The target was a globin domain-containing protein from Thioclava.

Target sequence: MTITEPLLPAERAARVKASAARLDFEDPSLFRDAFARLFAVHPELDQVLPNSEGGQQLKYAAMMEVILSTLDPPEEQELELPGLGQMHVLFGAEPDYYTWLSEAVIAGLAAKLGDHWTPELAADWAELFSLVSAQMMAGAAALEDQL

Starting minibinder sequence: SKKEKRKKIKNIVLSNLKKKEKKMDEEELKEAKKIVVDVAKKLIKIIKDSEETEEEKKEEKKLGDTLFDVYLEVLLLLVRKRKKKRKKKKKK

Folding the sequences together gives this model.
């Protein structure tokens, strides 16, 4: 499967990119409280998202960079969100996990961006994560059909 | 045998990690990406086809984590190479 256009329309993509530029995704404090709360409520996610402290922030930063790349103009080559979804099958990822993770990530962004976080920006990020999750789940479903 | 299939998968993953230490071009990164997905599919099939001990589950989780880490790093490198090419095009 391929991405043939940016996942968001240009104005929405521009707001997301501008907000992301204010953040340091390698900063361990960015998601610390939100993920601690997430794991307290949904301990089953431990099998999918191991301990988020220490070096795990670099993985989150890498994942965010890949996700944000879906907002760039398509190149001749594919971005492989479905392949990333297939890799998550190894961990038993389920649709609800994507929703819960997205909500926690968004909560961390909101806390860090403070007054720059608007209802419009919140909707932009939520839509981005919804579209990313849908592409990843499509890949996971296609893999399971092959098995 | 199940142990032989796991050992073969482990060797393939380690070989690709060794290649990662080299400066890889975009085509090599695309090939590495395909290999990791193919290895992951084989691992999933082994898990699905057999009953497993707790030790085997732990080994498979660790191998899965390694496969995911390699895949994510390959994707990040591809994203960055494509972005760099886009900036060069824009300057021309």
């Amino acid at each position: 499967m391929t991405i043939t256009e940016p996942l968001l329309p240009a104005e929405r993509a521009a707001r997301v990119k501008a907000s992301a530029a204010r953040l340091d995704f390698e900063d361990p404090s960015l998601f610390r409280d939100a993920f601690a709360r997430l794991f307290a409520v949904h301990p089953e996610l431990d099998q999918v998202l191991p301990n988020s402290e220490g070096g795990q922030q670099l993985k989150y930063a890498a994942m965010m960079e890949v996700i944000l790349s879906t907002l760039d103009p398509p190149e001749e080559q594919e971005l492989e969100l479905p392949g990333l979804g297939q890799m998550h099958v190894l961990f038993g990822a389920e649709p609800d996990y994507y929703t819960w993770l997205s909500e926690a990530v968004i909560a961390g962004l909101a806390a860090k961006l403070g007054d720059h976080w608007t209802p419009e920006l919140a909707a932009d990020w939520a839509e981005l994560f919804s579209l990313v999750s849908a592409q990843m789940m499509a890949g996971a479903a296609a893999l399971e059909d092959q098995l | 045998s199940k142990k032989e299939k796991r050992k073969k998968i482990k060797n393939i993953v380690l070989s690709n990690l060794k290649k990662k230490e080299k400066k890889m071009d975009e085509e090599e990164l695309k090939e590495a990406k395909k290999i990791v997905v193919d290895v992951a599919k084989k691992l999933i099939k082994i898990i699905k086809d057999s009953e497993e001990t707790e030790e085997e589950k732990k080994e498979e989780k660790k191998l899965g984590d390694t496969l995911f880490d390699v895949y994510l790093e390959v994707l990040l490198l591809l994203v960055r190479k494509r972005k760099k090419k886009r900036k060069k095009k824009k300057k021309k």

All structures and binding effects described here came from computation, and none was measured.

The first candidate, L43W/L75E/R86H, was computed to be unfavorable relative to the starting design. The binder's Leu43 (helix 2) and Leu75 (helix 3) had rested against target Leu90 and Val66, respectively, and their replacements only grazed those residues. Binder Arg86 had formed salt bridges with target Asp72 and Glu75, whereas His86 lay against Glu75 and Glu76 without one. Both nonpolar packing and charge pairing suffered, so no single change could be blamed. The starting design remained the parent sequence.

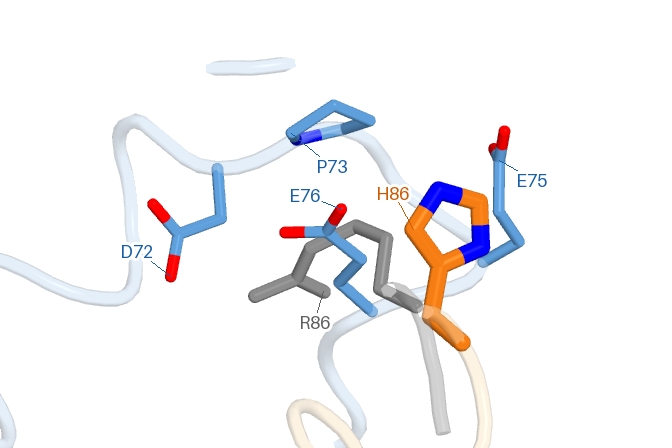
R86H beside target Asp72, Pro73, Glu75 and Glu76, with the old side chain in gray, the new one in orange and target residues in blue. Only one of the repeated predictions is pictured each time, with dashes for its possible hydrogen bonds; the text goes by what most predictions agree on, which may be fewer bonds.

D65H was computed to be about neutral. On binder helix 3, Asp65 had only brushed target Phe91, while histidine settled against both Pro50 and Phe91. Binder Lys48 also reached target Leu147, but binder Lys61 lost its own contact with Phe91. The gains and the loss may have offset each other, and the change was not kept.

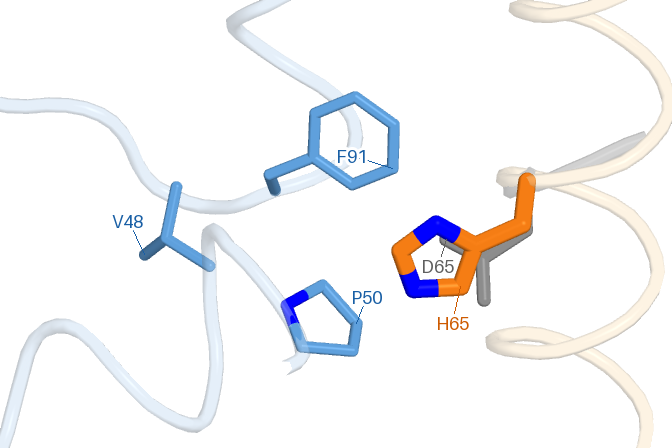
D65H with target Val48, Pro50 and Phe91.

For D69Y, the computed effect was strongly unfavorable. Binder Asp69, on helix 3, had formed a salt bridge with target Lys59, and with tyrosine there the binder could not be placed reliably. A bulky, neutral ring cannot replace a carboxylate in an ion pair, which suggested that this charge mattered.

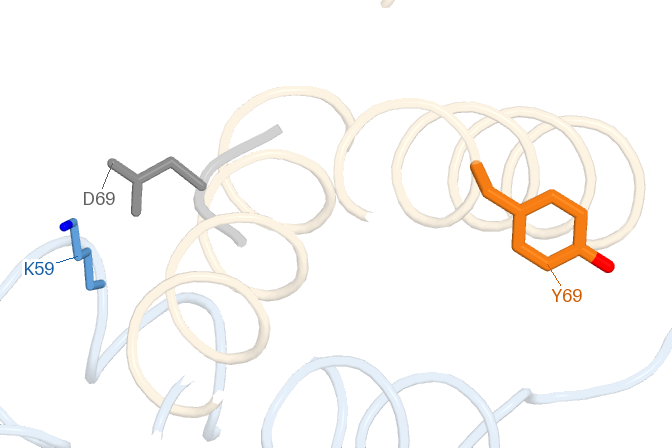
D69Y laid onto the parent's pose, next to target Lys59.

The candidate L75F was computed to be highly unfavorable. The binder's leucine had packed against target Val66, and the phenylalanine version gave no dependable binding mode. Both side chains are hydrophobic, so the likelier problem was the size or rigid shape of the ring.

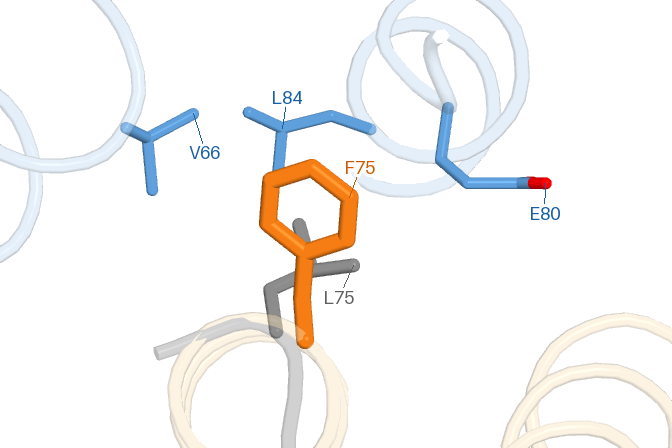
L75F among target Val66, Glu80 and Leu84.

V79Y, one turn farther along helix 3, came out as very unfavorable in the calculation. Binder Val79 had sat against Val66 and Ser69 on a target helix, and the modelled complex became uncertain once it was replaced. A compact valine lets two helices approach closely, and tyrosine may have been too large for that spacing.

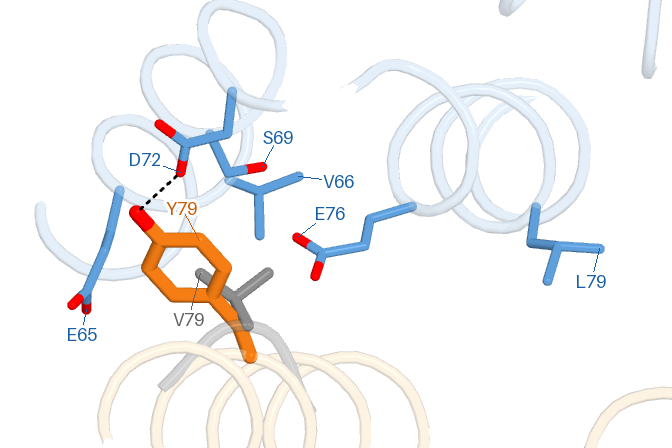
V79Y with nearby target residues, including Glu65, Val66, Ser69 and Asp72.

Together, D65E/D69T/L72D were computed to be strongly unfavorable. No trustworthy pose emerged, leaving only the parent's contacts as a guide. Binder Leu72 had packed against target Lys59, Ala62 and Met63, and aspartate would put a charge into that largely nonpolar contact. Threonine also removed the acid that had paired with Lys59. Either could have been costly, and the part played by D65E was unclear.

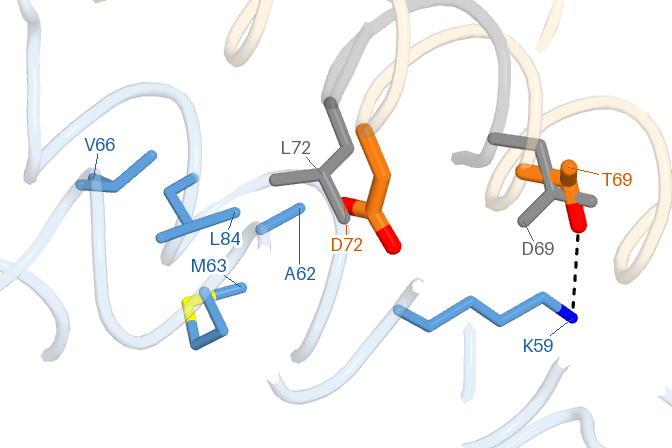
L72D and D69T with target Lys59, Ala62, Met63, Val66 and Leu84.

L67K/F68V/L76F had a large unfavorable computed effect. In the parent, binder Phe68 lay among target Leu84, Met87, His88 and Phe91, while binder Leu67 met target Leu90 and binder Leu76 met target Ala62 and Glu65. The candidate had no well-defined placement. Valine probably could not fill the space left by the aromatic ring, although the new charge at 67 or the bulk at 76 could also have contributed.

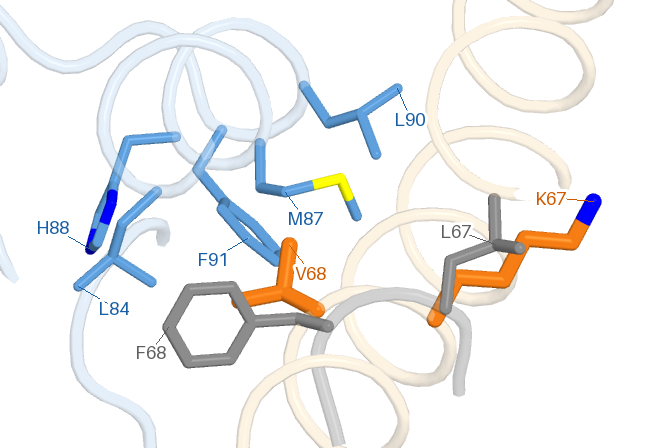
F68V and L67K laid onto the parent's pose, with target Leu84, Met87, His88, Leu90 and Phe91.

The combination L67I/V79H/R86W was computed to be unfavorable. Binder Ile67 still touched target Leu90, but His79 kept only target Ser69 and lost Val66. Binder Trp86 lay against target Glu75 and Glu76 without arginine's salt bridges. Elsewhere, binder Arg82 gained a hydrogen bond to the backbone of target Glu75, while binder Val36, Lys61 and Leu72 lost target Met87, Phe91 and Ala62, respectively. Such scattered losses suggested a looser fit along the interface.

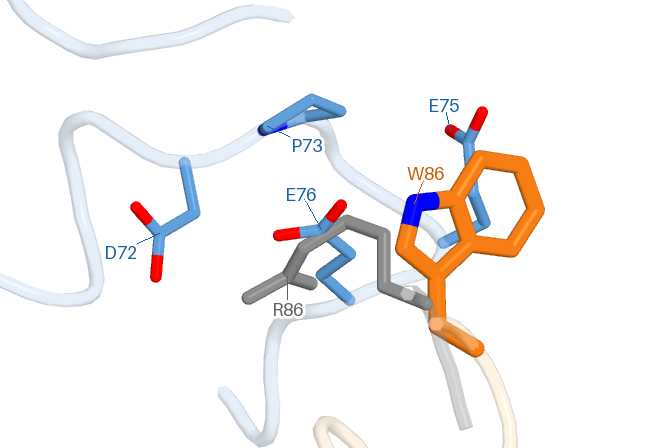
R86W beside target Asp72, Pro73, Glu75 and Glu76.

With K33R/K48I/Y71M, the computed result was unfavorable. Binder Arg33 kept lysine's salt bridge to target Glu80 and added a salt bridge and a backbone hydrogen bond with Glu78. Binder Ile48 packed against target Leu147, which lysine had hardly reached. Binder Met71 retained target Leu84 and Met87 but exchanged Gly83 for Glu80. Binder Ile44 also gained target Leu143, and binder Lys83 paired with target Glu65. These contacts, mostly gains, did not explain the outcome.

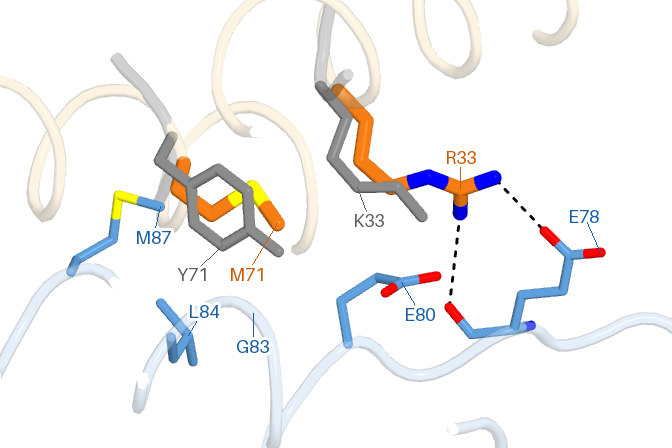
Y71M and K33R with target Glu78, Glu80, Gly83, Leu84 and Met87.

K61R/D69L/R80A was computed to be very unfavorable, and the binder's position was left unresolved. The changes removed the charges behind two helix 3 salt bridges, binder Asp69 to target Lys59 and binder Arg80 to target Glu65. That seemed a likelier cause than the conservative replacement of binder Lys61 beside target Phe91, though the effects were not separated.

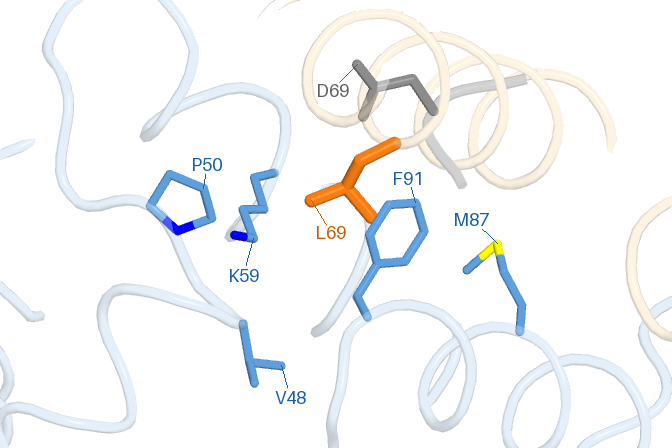
D69L with target Val48, Pro50, Lys59, Met87 and Phe91.

The calculation found E27H/L72K/R86Y strongly unfavorable, with no convincing complex. Binder Glu27, on helix 2, had made no lasting target contact. Lysine at 72, however, would bring a positive charge to where leucine had packed against target Lys59, Ala62 and Met63, and tyrosine at 86 could not form salt bridges with target Asp72 and Glu75. Charge repulsion and lost pairing were both plausible causes.

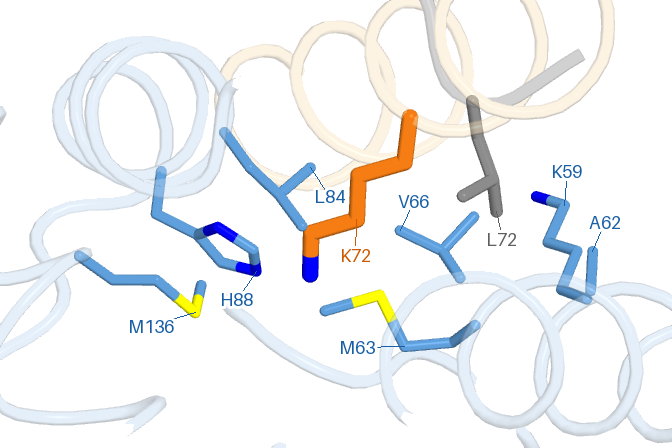
L72K laid onto the parent's pose, with target residues including Lys59, Ala62, Met63 and Leu84.

The single change Y71F was computed to be favorable. On binder helix 3, phenylalanine covered the same target residues as tyrosine had, Gly83, Leu84 and Met87, and binder Arg82 gained a salt bridge with target Glu80. This nonpolar patch may have suited a ring without a hydroxyl, since a polar group is costly to bury unless it finds a partner. The candidate became the parent sequence.

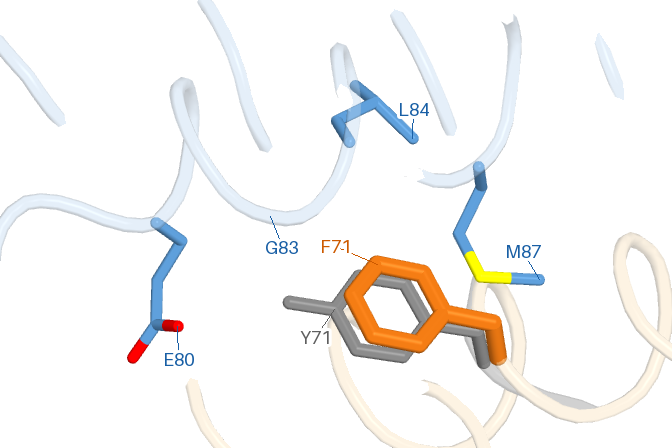
Y71F against target Glu80, Gly83, Leu84 and Met87.

On that parent, L43F was computed to be unfavorable. Binder Leu43 had leaned on target Leu90, whereas phenylalanine found no consistent partner. Binder Ala40 lost Leu90 as well, and binder Phe68 lost a contact with target Lys59. The ring apparently disturbed how helix 2 sat over Leu90.

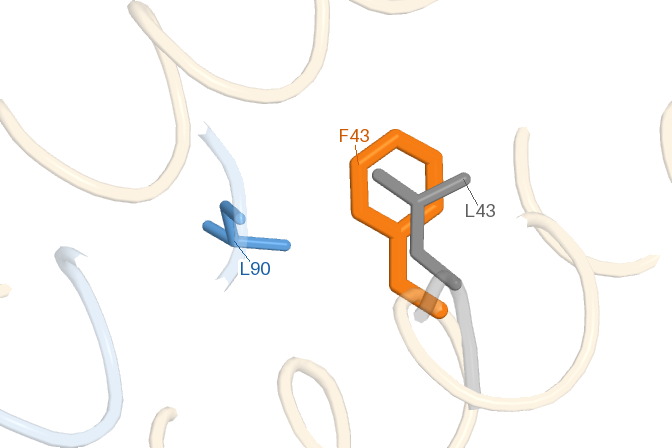
L43F near target Leu90.

A40G/L43V/L75E was highly unfavorable by computation. Binder Ala40 had fitted against target Met87 and Leu90, but glycine scarcely reached Leu90, and Val43 lost the contact that leucine had made there. Binder Glu75 traded leucine's packing against target Val66 and Glu80 for a hydrogen bond to the Glu80 backbone. Binder Lys61 also parted from target Phe91, and binder Asp65 from target Pro50 and Asn51. The new hydrogen bond presumably could not repay so much lost packing.

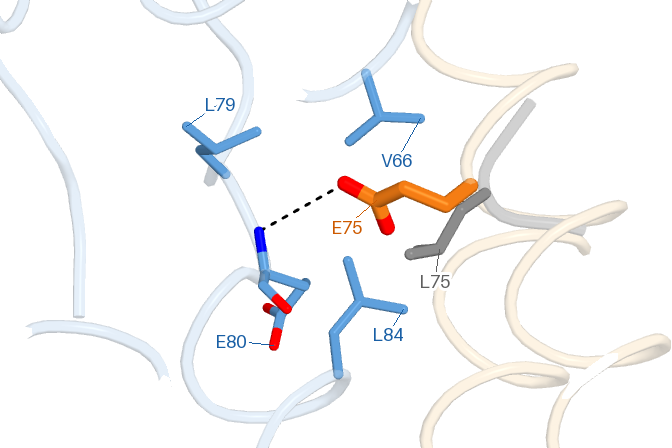
L75E with target Val66, Leu79, Glu80 and Leu84.

The candidate V39Q/K48R/L75A was computed to be favorable. Binder position 39, on helix 2, had no steady target contact before or after. Binder Arg48 replaced lysine's packing against target Leu147 with a salt bridge to Glu144, and binder Ala75 kept target Glu80 while giving up Val66. In addition, binder Lys41 gained packing against target Gln146 and Leu147, and binder Leu72 against target Leu84. The new ion pair may have helped, as may a closer fit allowed by alanine, but neither was tested alone. All three changes passed into the parent sequence.

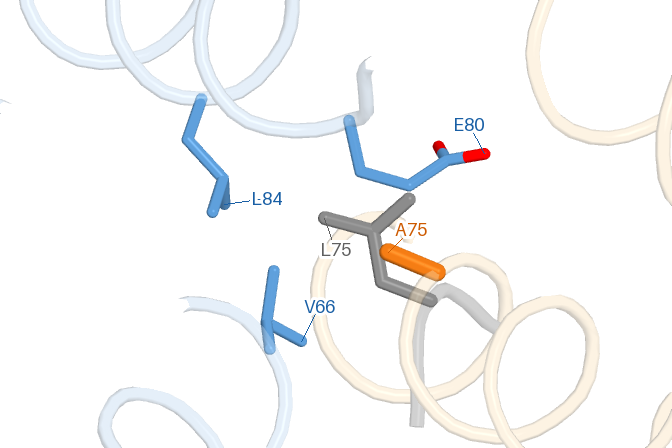
L75A among target Val66, Glu80 and Leu84.

For L67I/F71Y/A75K, the computed outcome was strongly unfavorable, and no reliable arrangement of the two chains was found. The changes restored the hydroxyl beside target Gly83, Leu84 and Met87, put a long, charged side chain where binder Ala75 had met target Glu80, and reshaped the residue touching target Leu90. Crowding at 75 would be consistent with L75F, but the cause was not isolated.

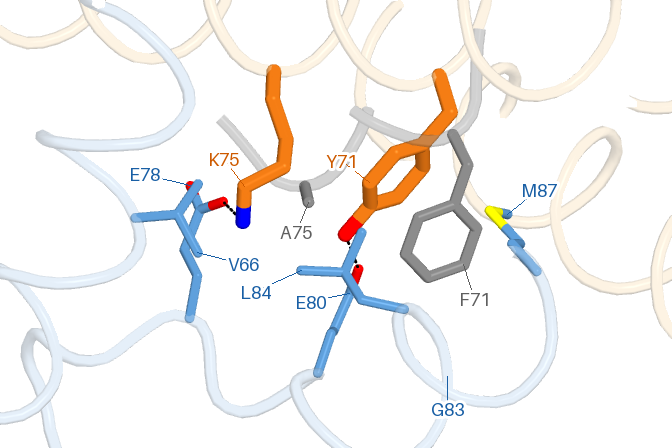
F71Y and A75K with target Val66, Glu78, Glu80, Gly83, Leu84 and Met87.

D65H, now made on the updated parent sequence, was computed to be very unfavorable. Binder Asp65 had packed against target Pro50 in this parent, and the histidine version could not be positioned with any certainty. The same change had been about neutral in the starting design. The contacts did not explain the difference, which suggested that tolerance here depended on the rest of the sequence.

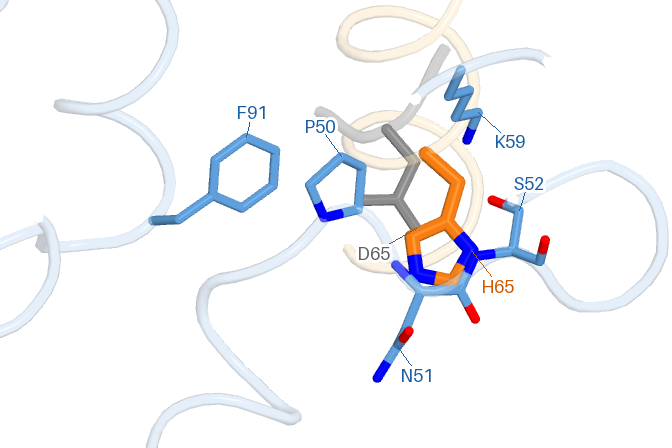
D65H laid onto the parent's pose, with target Pro50, Asn51, Ser52, Lys59 and Phe91.

R48W/F68E/D69Q gave a large unfavorable computed effect and no credible pose. It removed the binder charges that had paired with target Glu144 and Lys59. It also put a carboxylate where binder Phe68 had nestled among target Pro50, Leu84, Met87, His88 and Phe91. Any of these could have hurt, and a charge seemed especially ill suited to that mostly hydrophobic site.

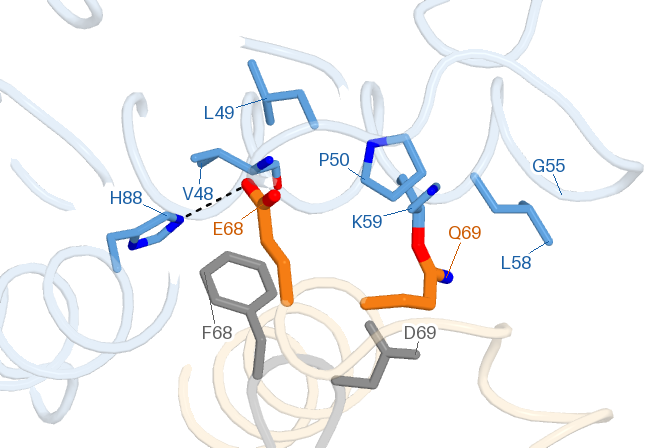
F68E and D69Q with target residues including Pro50, Leu58, Lys59 and His88.

The best design overall carried V39Q/K48R/Y71F/L75A. It was computed to be far more favorable than the start, and its interface was predicted with confidence.

Final sequence: SKKEKRKKIKNIVLSNLKKKEKKMDEEELKEAKKIVVDQAKKLIKIIRDSEETEEEKKEEKKLGDTLFDVFLEVALLLVRKRKKKRKKKKKK

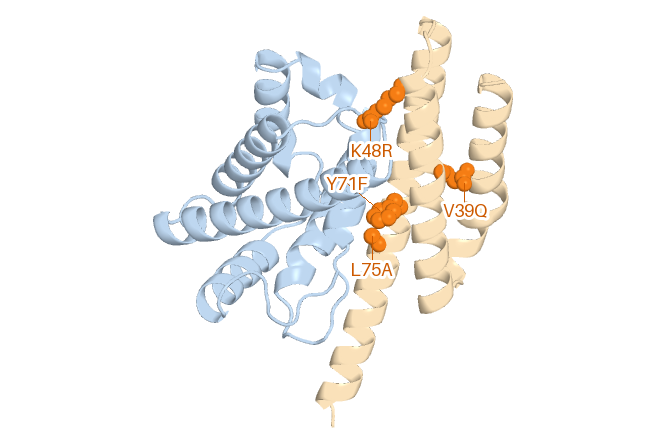
The whole final complex, with the target in pale blue, the binder in pale orange and the side chains that differ from the start as orange spheres.

For this target, the predictions favored a nonpolar center built from binder helices 2 and 3. On helix 3, that meant Phe68 among target Leu84, Met87, His88 and Phe91, a hydroxyl-free Phe71 over target Gly83, Leu84 and Met87, and Leu72 against target Ala62 and Met63. Binder Ala40, Leu43, Ile44 and Leu67 gathered around target Leu90, and every candidate that replaced Leu43 fared worse. Compact side chains suited binder positions 75 and 79, although alanine at 75 was only tested alongside other changes.

Around that center, the predictions favored complementary charges. Every candidate that replaced binder Asp69, the partner of target Lys59, was strongly unfavorable. The binder's basic residues met the target's acidic ones: Lys33 and Arg82 with Glu78 and Glu80, Arg48 with Glu144, Arg80 with Glu65, Arg86 with Asp72, and Lys89 with Glu75, though their separate contributions were not established. The predictions argued against aromatic rings at binder positions 43, 75 and 79, and against histidine at 65 in the final sequence. On the weaker evidence of combined changes, they also argued against charges at 68, 72 or 75, shrinking Phe68, and giving up Arg86.